# A nanobody against a methionine-rich face of HPr

A methionine, with its long, flexible and nonpolar side chain, sat on a helix of the target with three more methionines close by. The target was an HPr family phosphocarrier protein from Gilvimarinus, and a second helix, bearing alanines, an arginine and a lysine, supplied much of the rest of the site.

Target sequence: MPQRTVTIVNRKGLHARSAAKLVALGKELPCKVEIHHCDKRADCTSMMALMMLAAGLGTEICVHAEGERAEDALNAVCQLIEAGFDELNEE

Starting nanobody: QLQLVESGGGLVQAGGSMRLSCAASGSIINYVMGWHRQAPGKQRELVAAIDDDDTGYDDSVKGRFTISRDNTKNTVYLQMNSLKVEDTAVYYCARLDSGPYGYDYWGQGTQVTVSS

Every structure and every effect on binding described here was computed by a prediction model, and none was measured. Residues are numbered sequentially along each chain, without an antibody numbering scheme.

In the starting model, the binder's Val32 (CDR1) rested on target Met51, its framework Leu46 on Met51 and Met52, and its Ala49 (CDR2) on Met48. In CDR3, Ser98 lay against target Ala16, the Gly102 backbone hydrogen-bonded to target Arg17, and Asp104 formed a salt bridge with target Lys12. Each variant was compared with the parent sequence, meaning the best design up to that point.

## CDR1 and CDR2 over the methionine patch

Changing binder Gly56 to Ala, in CDR2, made predicted affinity far lower. The glycine had only grazed target Met48 and Met52, yet with one added methyl group the nanobody could no longer be placed with confidence. There may have been no room for a side chain, or the backbone may have needed a shape that glycine adopts most easily.

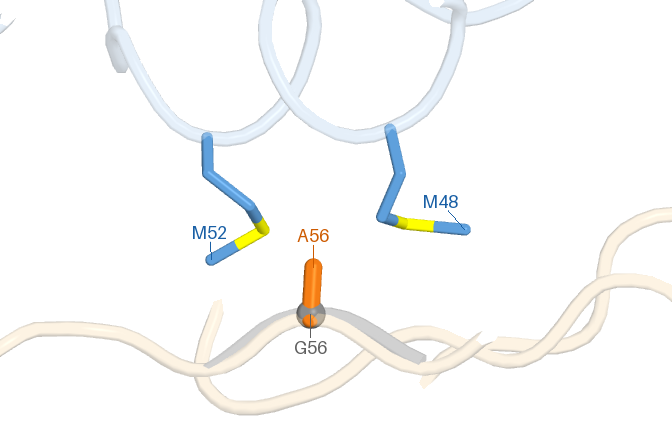
Binder Gly56 to Ala is laid onto the parent's pose, with the old residue in gray, the new side chain in orange, and target Met48 and Met52 in blue. Only one of the repeated predictions is pictured each time, with dashes for its possible hydrogen bonds; some don't hold up in repeat predictions, and the text doesn't count them.

The paired binder substitutions Val32 to Ala and Ala49 to Ser were predicted to be very harmful. The original residues had leaned on target Met51 and Met48, respectively, and the variant had no reliable docking arrangement. Shortening one nonpolar side chain and making the other polar plausibly spoiled the fit to the methionines, though the two effects could not be separated.

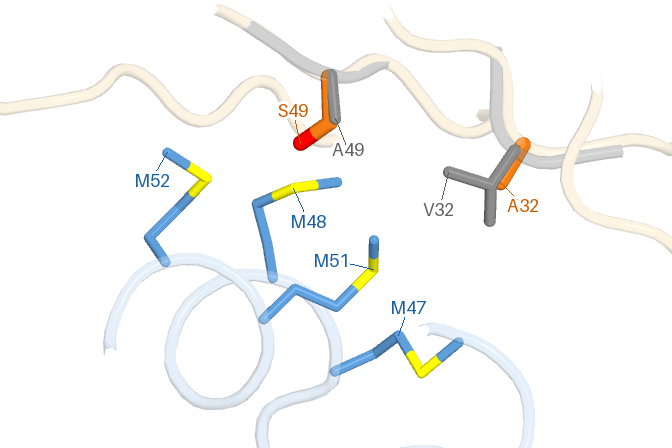
Binder Val32 to Ala and Ala49 to Ser are overlaid on the parent's pose beside target Met47, Met48, Met51 and Met52.

A variant combining binder Asp51 to Gln in CDR2 with Gly99 to Ala in CDR3 was superior by the score and became the parent sequence. Position 51 still brushed target Met47 and Met48, and position 99 still brushed Arg17, while packing against Met48 passed from binder Ala49 to Val32. Removing a charge beside the methionines or stiffening CDR3 could have helped, but neither substitution was tested alone.

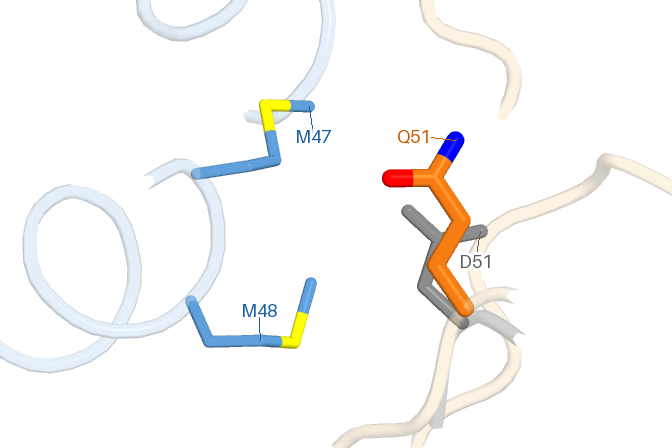
Binder Asp51 to Gln is shown with target Met47 and Met48.

With binder Ala49 to Phe, predicted affinity was much lower. The alanine now made only slight contact with target Met48, and the aromatic replacement left no trustworthy model of the complex. Phenylalanine often pairs well with methionine, so lack of space was a likelier cause than unsuitable chemistry.

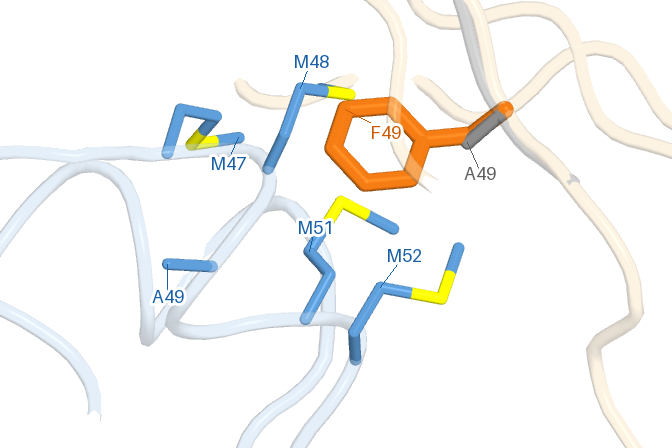
Binder Ala49 to Phe is placed on the parent's pose among the target's Met47, Met48, Ala49, Met51 and Met52.

Binder Thr55 to Met, in CDR2, was predicted to be harmless but offered no gain, and it was not kept. Both side chains only skimmed target Met48. Extra nonpolar surface apparently earned nothing when it did not settle against the target.

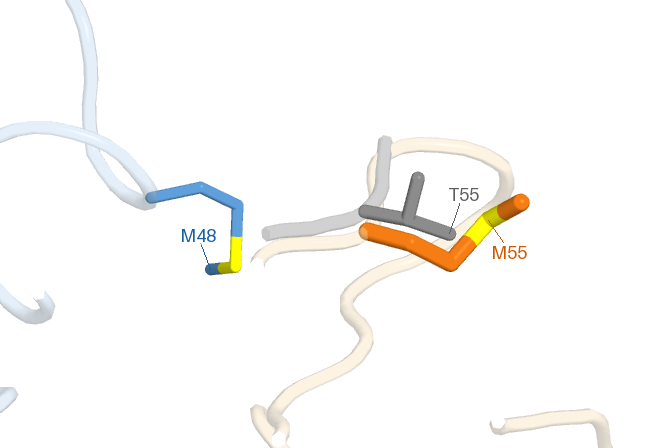
Binder Thr55 to Met appears next to target Met48.

Predicted affinity was essentially unchanged by binder Tyr57 to Phe, so the tyrosine stayed. Either ring at this CDR2 position lay at the fringe of target Met52, which suggested that the hydroxyl group contributed little.

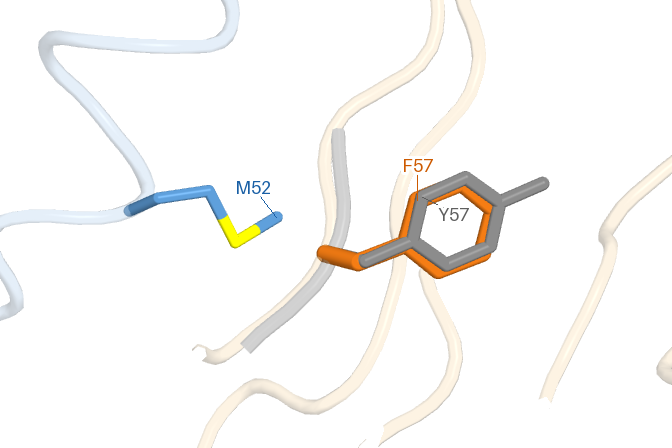
Binder Tyr57 to Phe is drawn with target Met52.

Together, binder Gly56 to Ile, Tyr57 to Arg and Asp97 to Glu gave a variant that was far inferior by the score. The two CDR2 residues had lightly touched the target's methionine patch, and Asp97 in CDR3 had grazed target Ala16 and Arg17. No convincing placement remained. Losing Gly56 could have been enough, given the alanine result, but the other substitutions may have contributed.

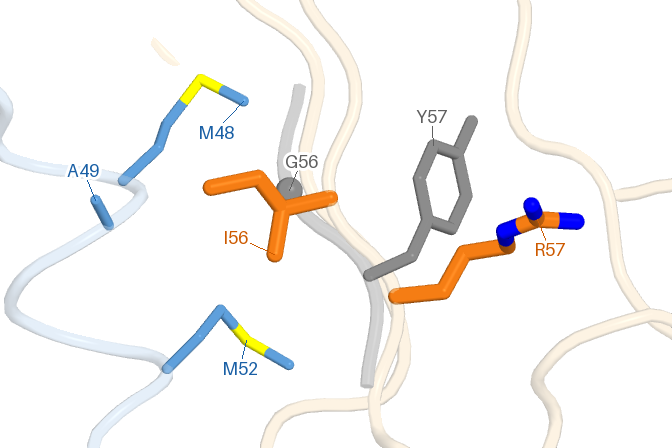
Binder Gly56 to Ile and Tyr57 to Arg are superimposed on the parent's pose near target Met48, Ala49 and Met52.

## CDR3 beside the target's Ala16

Binder Leu96 to Ile, in CDR3, lowered predicted affinity and was set aside. Leucine had made glancing contact with target Ala16 and Met51, whereas isoleucine pressed against Ala16. That closer contact did not explain the loss, although branching nearer the backbone may have strained the loop.

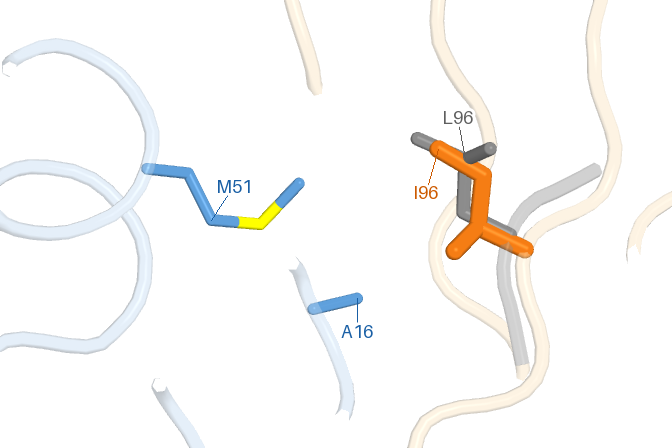
Binder Leu96 to Ile is shown with target Ala16 and Met51.

When binder Leu96 to Ile was joined by Ser98 to Thr, the variant was level with the parent sequence by the score and did not replace it. Ile96 again met target Ala16, and Thr98 reached Ala20 as well as the Ala16 that serine had covered. Target Arg17 gained a hydrogen bond from the binder's Asp97 backbone and a salt bridge with its Asp104. Binder Tyr101 settled against target Glu90, while Val32 lost its packing on Met48. Threonine thus appeared to offset the cost of Ile96, perhaps through its extra methyl group.

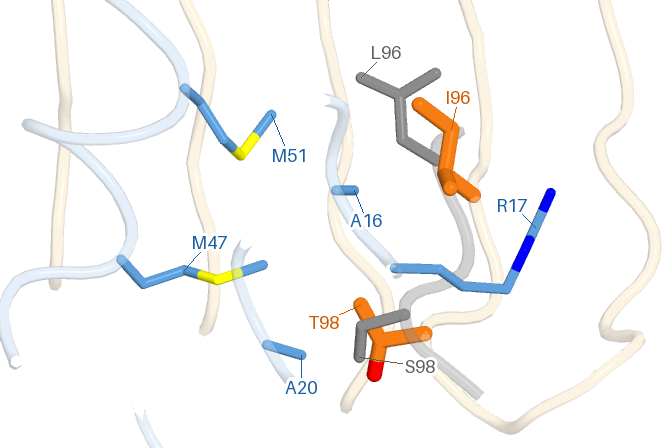
Binder Ser98 to Thr and Leu96 to Ile appear with target Ala16, Arg17, Ala20, Met47 and Met51.

## Around the target's Met48

Introducing two aromatic rings, binder Gln51 to Phe and Gly56 to Phe, was predicted to be severely harmful. Gln51 had skirted target Met47 and Met48, and Gly56 had skirted Met48 and Met52, but the variant's position on the target was uncertain. This fitted a need for glycine at 56 and said little about phenylalanine at 51.

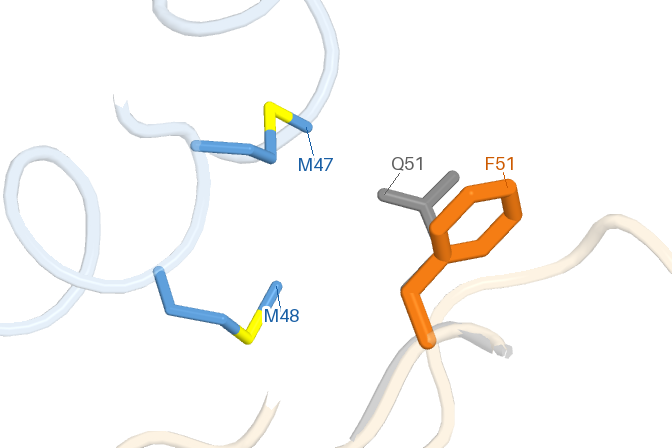
Binder Gln51 to Phe is laid onto the parent's pose beside target Met47 and Met48.

Predicted affinity fell sharply with binder Val32 to Met, Gly56 to Tyr and Asp58 to Val. In the parent sequence, Val32 had nestled against target Met48 and Met51, and Asp58 in CDR2 had formed a salt bridge with target Lys40. The variant yielded no dependable complex. Crowding at the methionines and loss of the charge pair were both plausible causes.

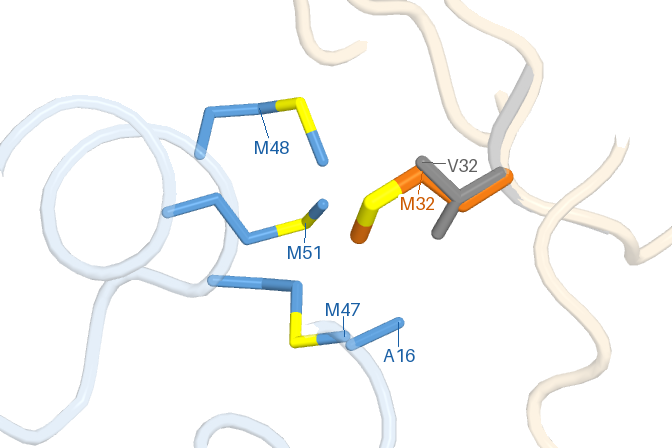
Binder Val32 to Met is overlaid on the parent's pose with target Ala16, Met47, Met48 and Met51.

The combination of binder Gly56 to Glu and Leu96 to Ile was greatly inferior by the score. Both original residues had touched the target only lightly, yet the variant could not be docked with any certainty. Ile96 alone had cost less, which pointed to the glutamate, a bulkier and charged residue beside nonpolar target Met48 and Met52.

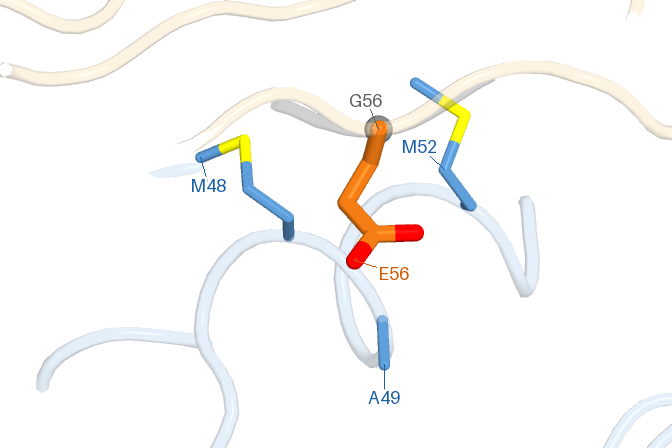
Binder Gly56 to Glu is placed on the parent's pose near target Met48, Ala49 and Met52.

## CDR3 along the target's Arg17 helix

Binder Pro100 to Gln, in CDR3, raised predicted affinity and was carried into the parent sequence. Proline had scarcely reached target Arg17, whereas Gln100 hydrogen-bonded to it through the binder's backbone. Binder Asp97 also gained a salt bridge and a backbone-to-backbone hydrogen bond with Arg17, although Val32 ceased to pack against target Met48. Since the new bonds did not use the glutamine side chain, the benefit may have come from releasing proline's constraint on the loop.

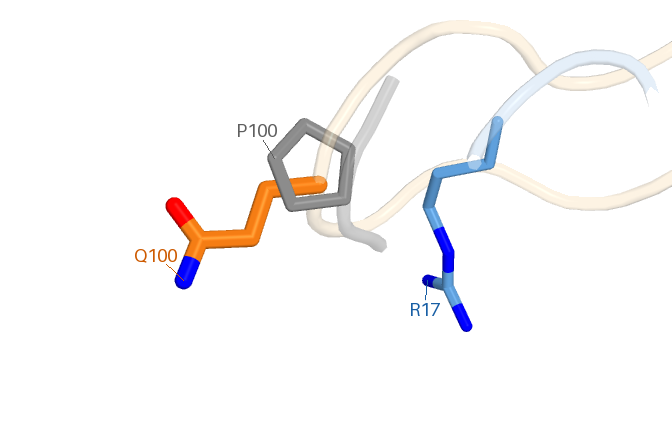
Binder Pro100 to Gln is shown beside target Arg17.

On its own, binder Ser98 to Thr left predicted affinity about where it was and was not adopted. Threonine again extended the contact from target Ala16 to Ala20, but binder Asp97 lost both of its new bonds to Arg17. The nonpolar gain and the polar loss may have cancelled.

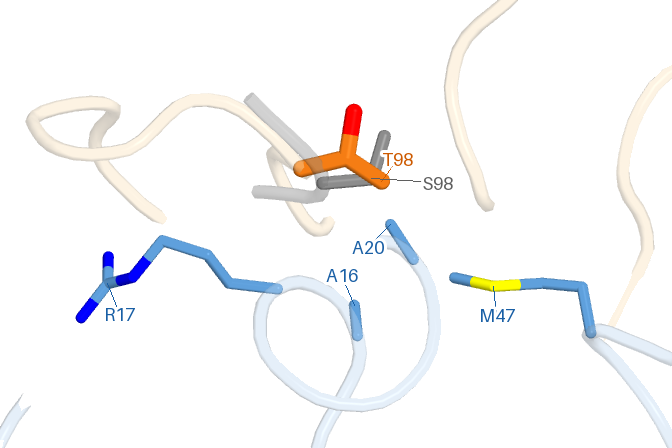
Binder Ser98 to Thr is drawn with target Ala16, Arg17, Ala20 and Met47.

As a group, binder Asp54 to Glu, Ser98 to Thr and Tyr101 to Gly were predicted to be helpful, and all three entered the parent sequence. In CDR2, the longer Glu54 kept the aspartate's contact with target Met48 and added a hydrogen bond to Ser46. Thr98 covered target Ala16 and Ala20, and Gly101, like the tyrosine before it, hardly met Arg17.

The surrounding CDR3 contacts shifted too. Binder Leu96 closed onto target Ala16, Gln100 exchanged its backbone bond to Arg17 for a hydrogen bond to target Lys21, and Asp97 traded its earlier links to Arg17 for a different backbone hydrogen bond to that residue. Because Thr98 alone had been neutral, the gain presumably required Glu54, Gly101 or some interplay among the substitutions.

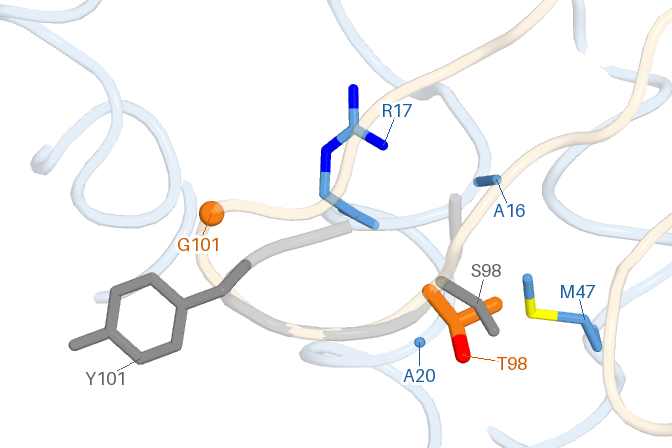
Binder Ser98 to Thr and Tyr101 to Gly appear with target Ala16, Arg17, Ala20 and Met47.

## The CDR2 rim near the target's Met52

Binder Tyr57 to Leu was neither superior nor inferior by the score, and the parent sequence stood. Leucine made the same marginal contact with target Met52 as tyrosine, so an aromatic ring seemed unnecessary there.

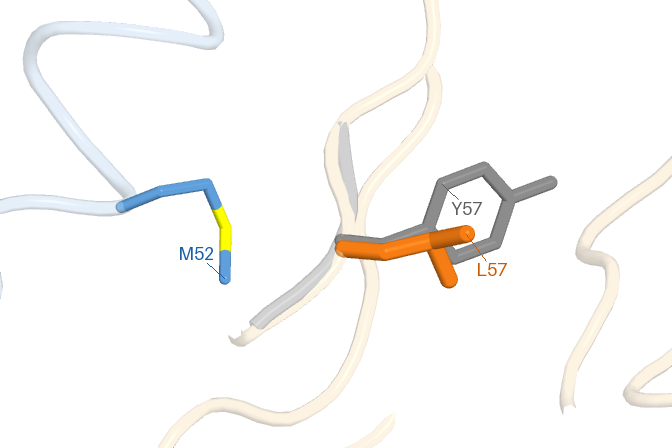
Binder Tyr57 to Leu is shown next to target Met52.

For binder Ile50 to Met with Tyr57 to Trp, predicted affinity was lower, and neither substitution was kept. The two CDR2 positions remained at the edges of target Met48 and Met52, respectively, and binder Glu54 even gained a hydrogen bond to the Met48 backbone. These contacts did not account for the decline.

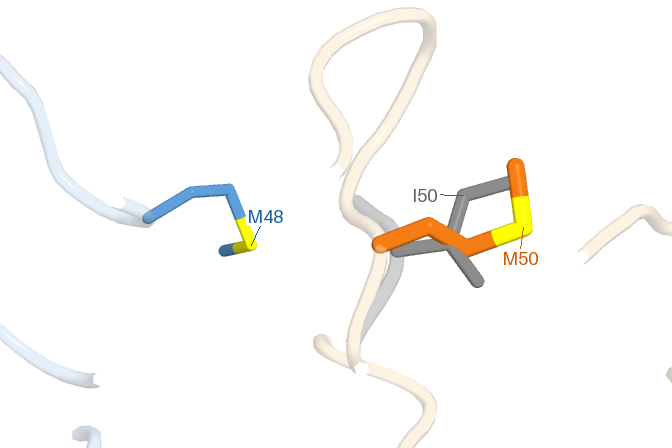
Binder Ile50 to Met is drawn beside target Met48.

## The whole interface

The best design carried Asp51 to Gln, Asp54 to Glu, Ser98 to Thr, Gly99 to Ala, Pro100 to Gln and Tyr101 to Gly. It was far superior to the starting nanobody by the score, and its interface was predicted with confidence.

Final sequence: QLQLVESGGGLVQAGGSMRLSCAASGSIINYVMGWHRQAPGKQRELVAAIQDDETGYDDSVKGRFTISRDNTKNTVYLQMNSLKVEDTAVYYCARLDTAQGGYDYWGQGTQVTVSS

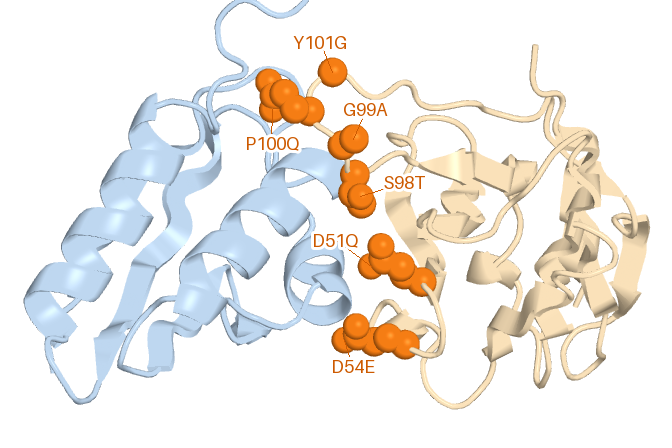
The final complex is shown with the target in pale blue, the binder in pale orange, and the side chains that differ from the start as orange spheres.

Against the methionine patch, the predictions favored modest nonpolar side chains: binder Val32 on target Met48 and Met51, and Leu46 on Met51 and Met52. Acidic residues suited its border, where binder Glu54 lay on Met48 and bonded to target Ser46, and Asp58 paired with target Lys40.

Along the other helix, they favored a CDR3 with Leu96 on target Ala16, a small residue such as threonine or serine at 98, and glutamine over proline at 100, within reach of target Lys21. Target Arg17 was met by polar partners, namely the backbones of binder Asp97 and Gly102 and the carboxylate of Asp104.

The predictions argued most consistently for keeping binder Gly56, since every variant that replaced it fared far worse. They also disfavored a bulky ring at binder position 49, alanine at 32 together with serine at 49, isoleucine at 96 on its own, and methionine at 50 together with tryptophan at 57. Methionine at 55 and phenylalanine or leucine at 57 were tolerated, but these nonpolar replacements at the rim brought no gain in predicted affinity.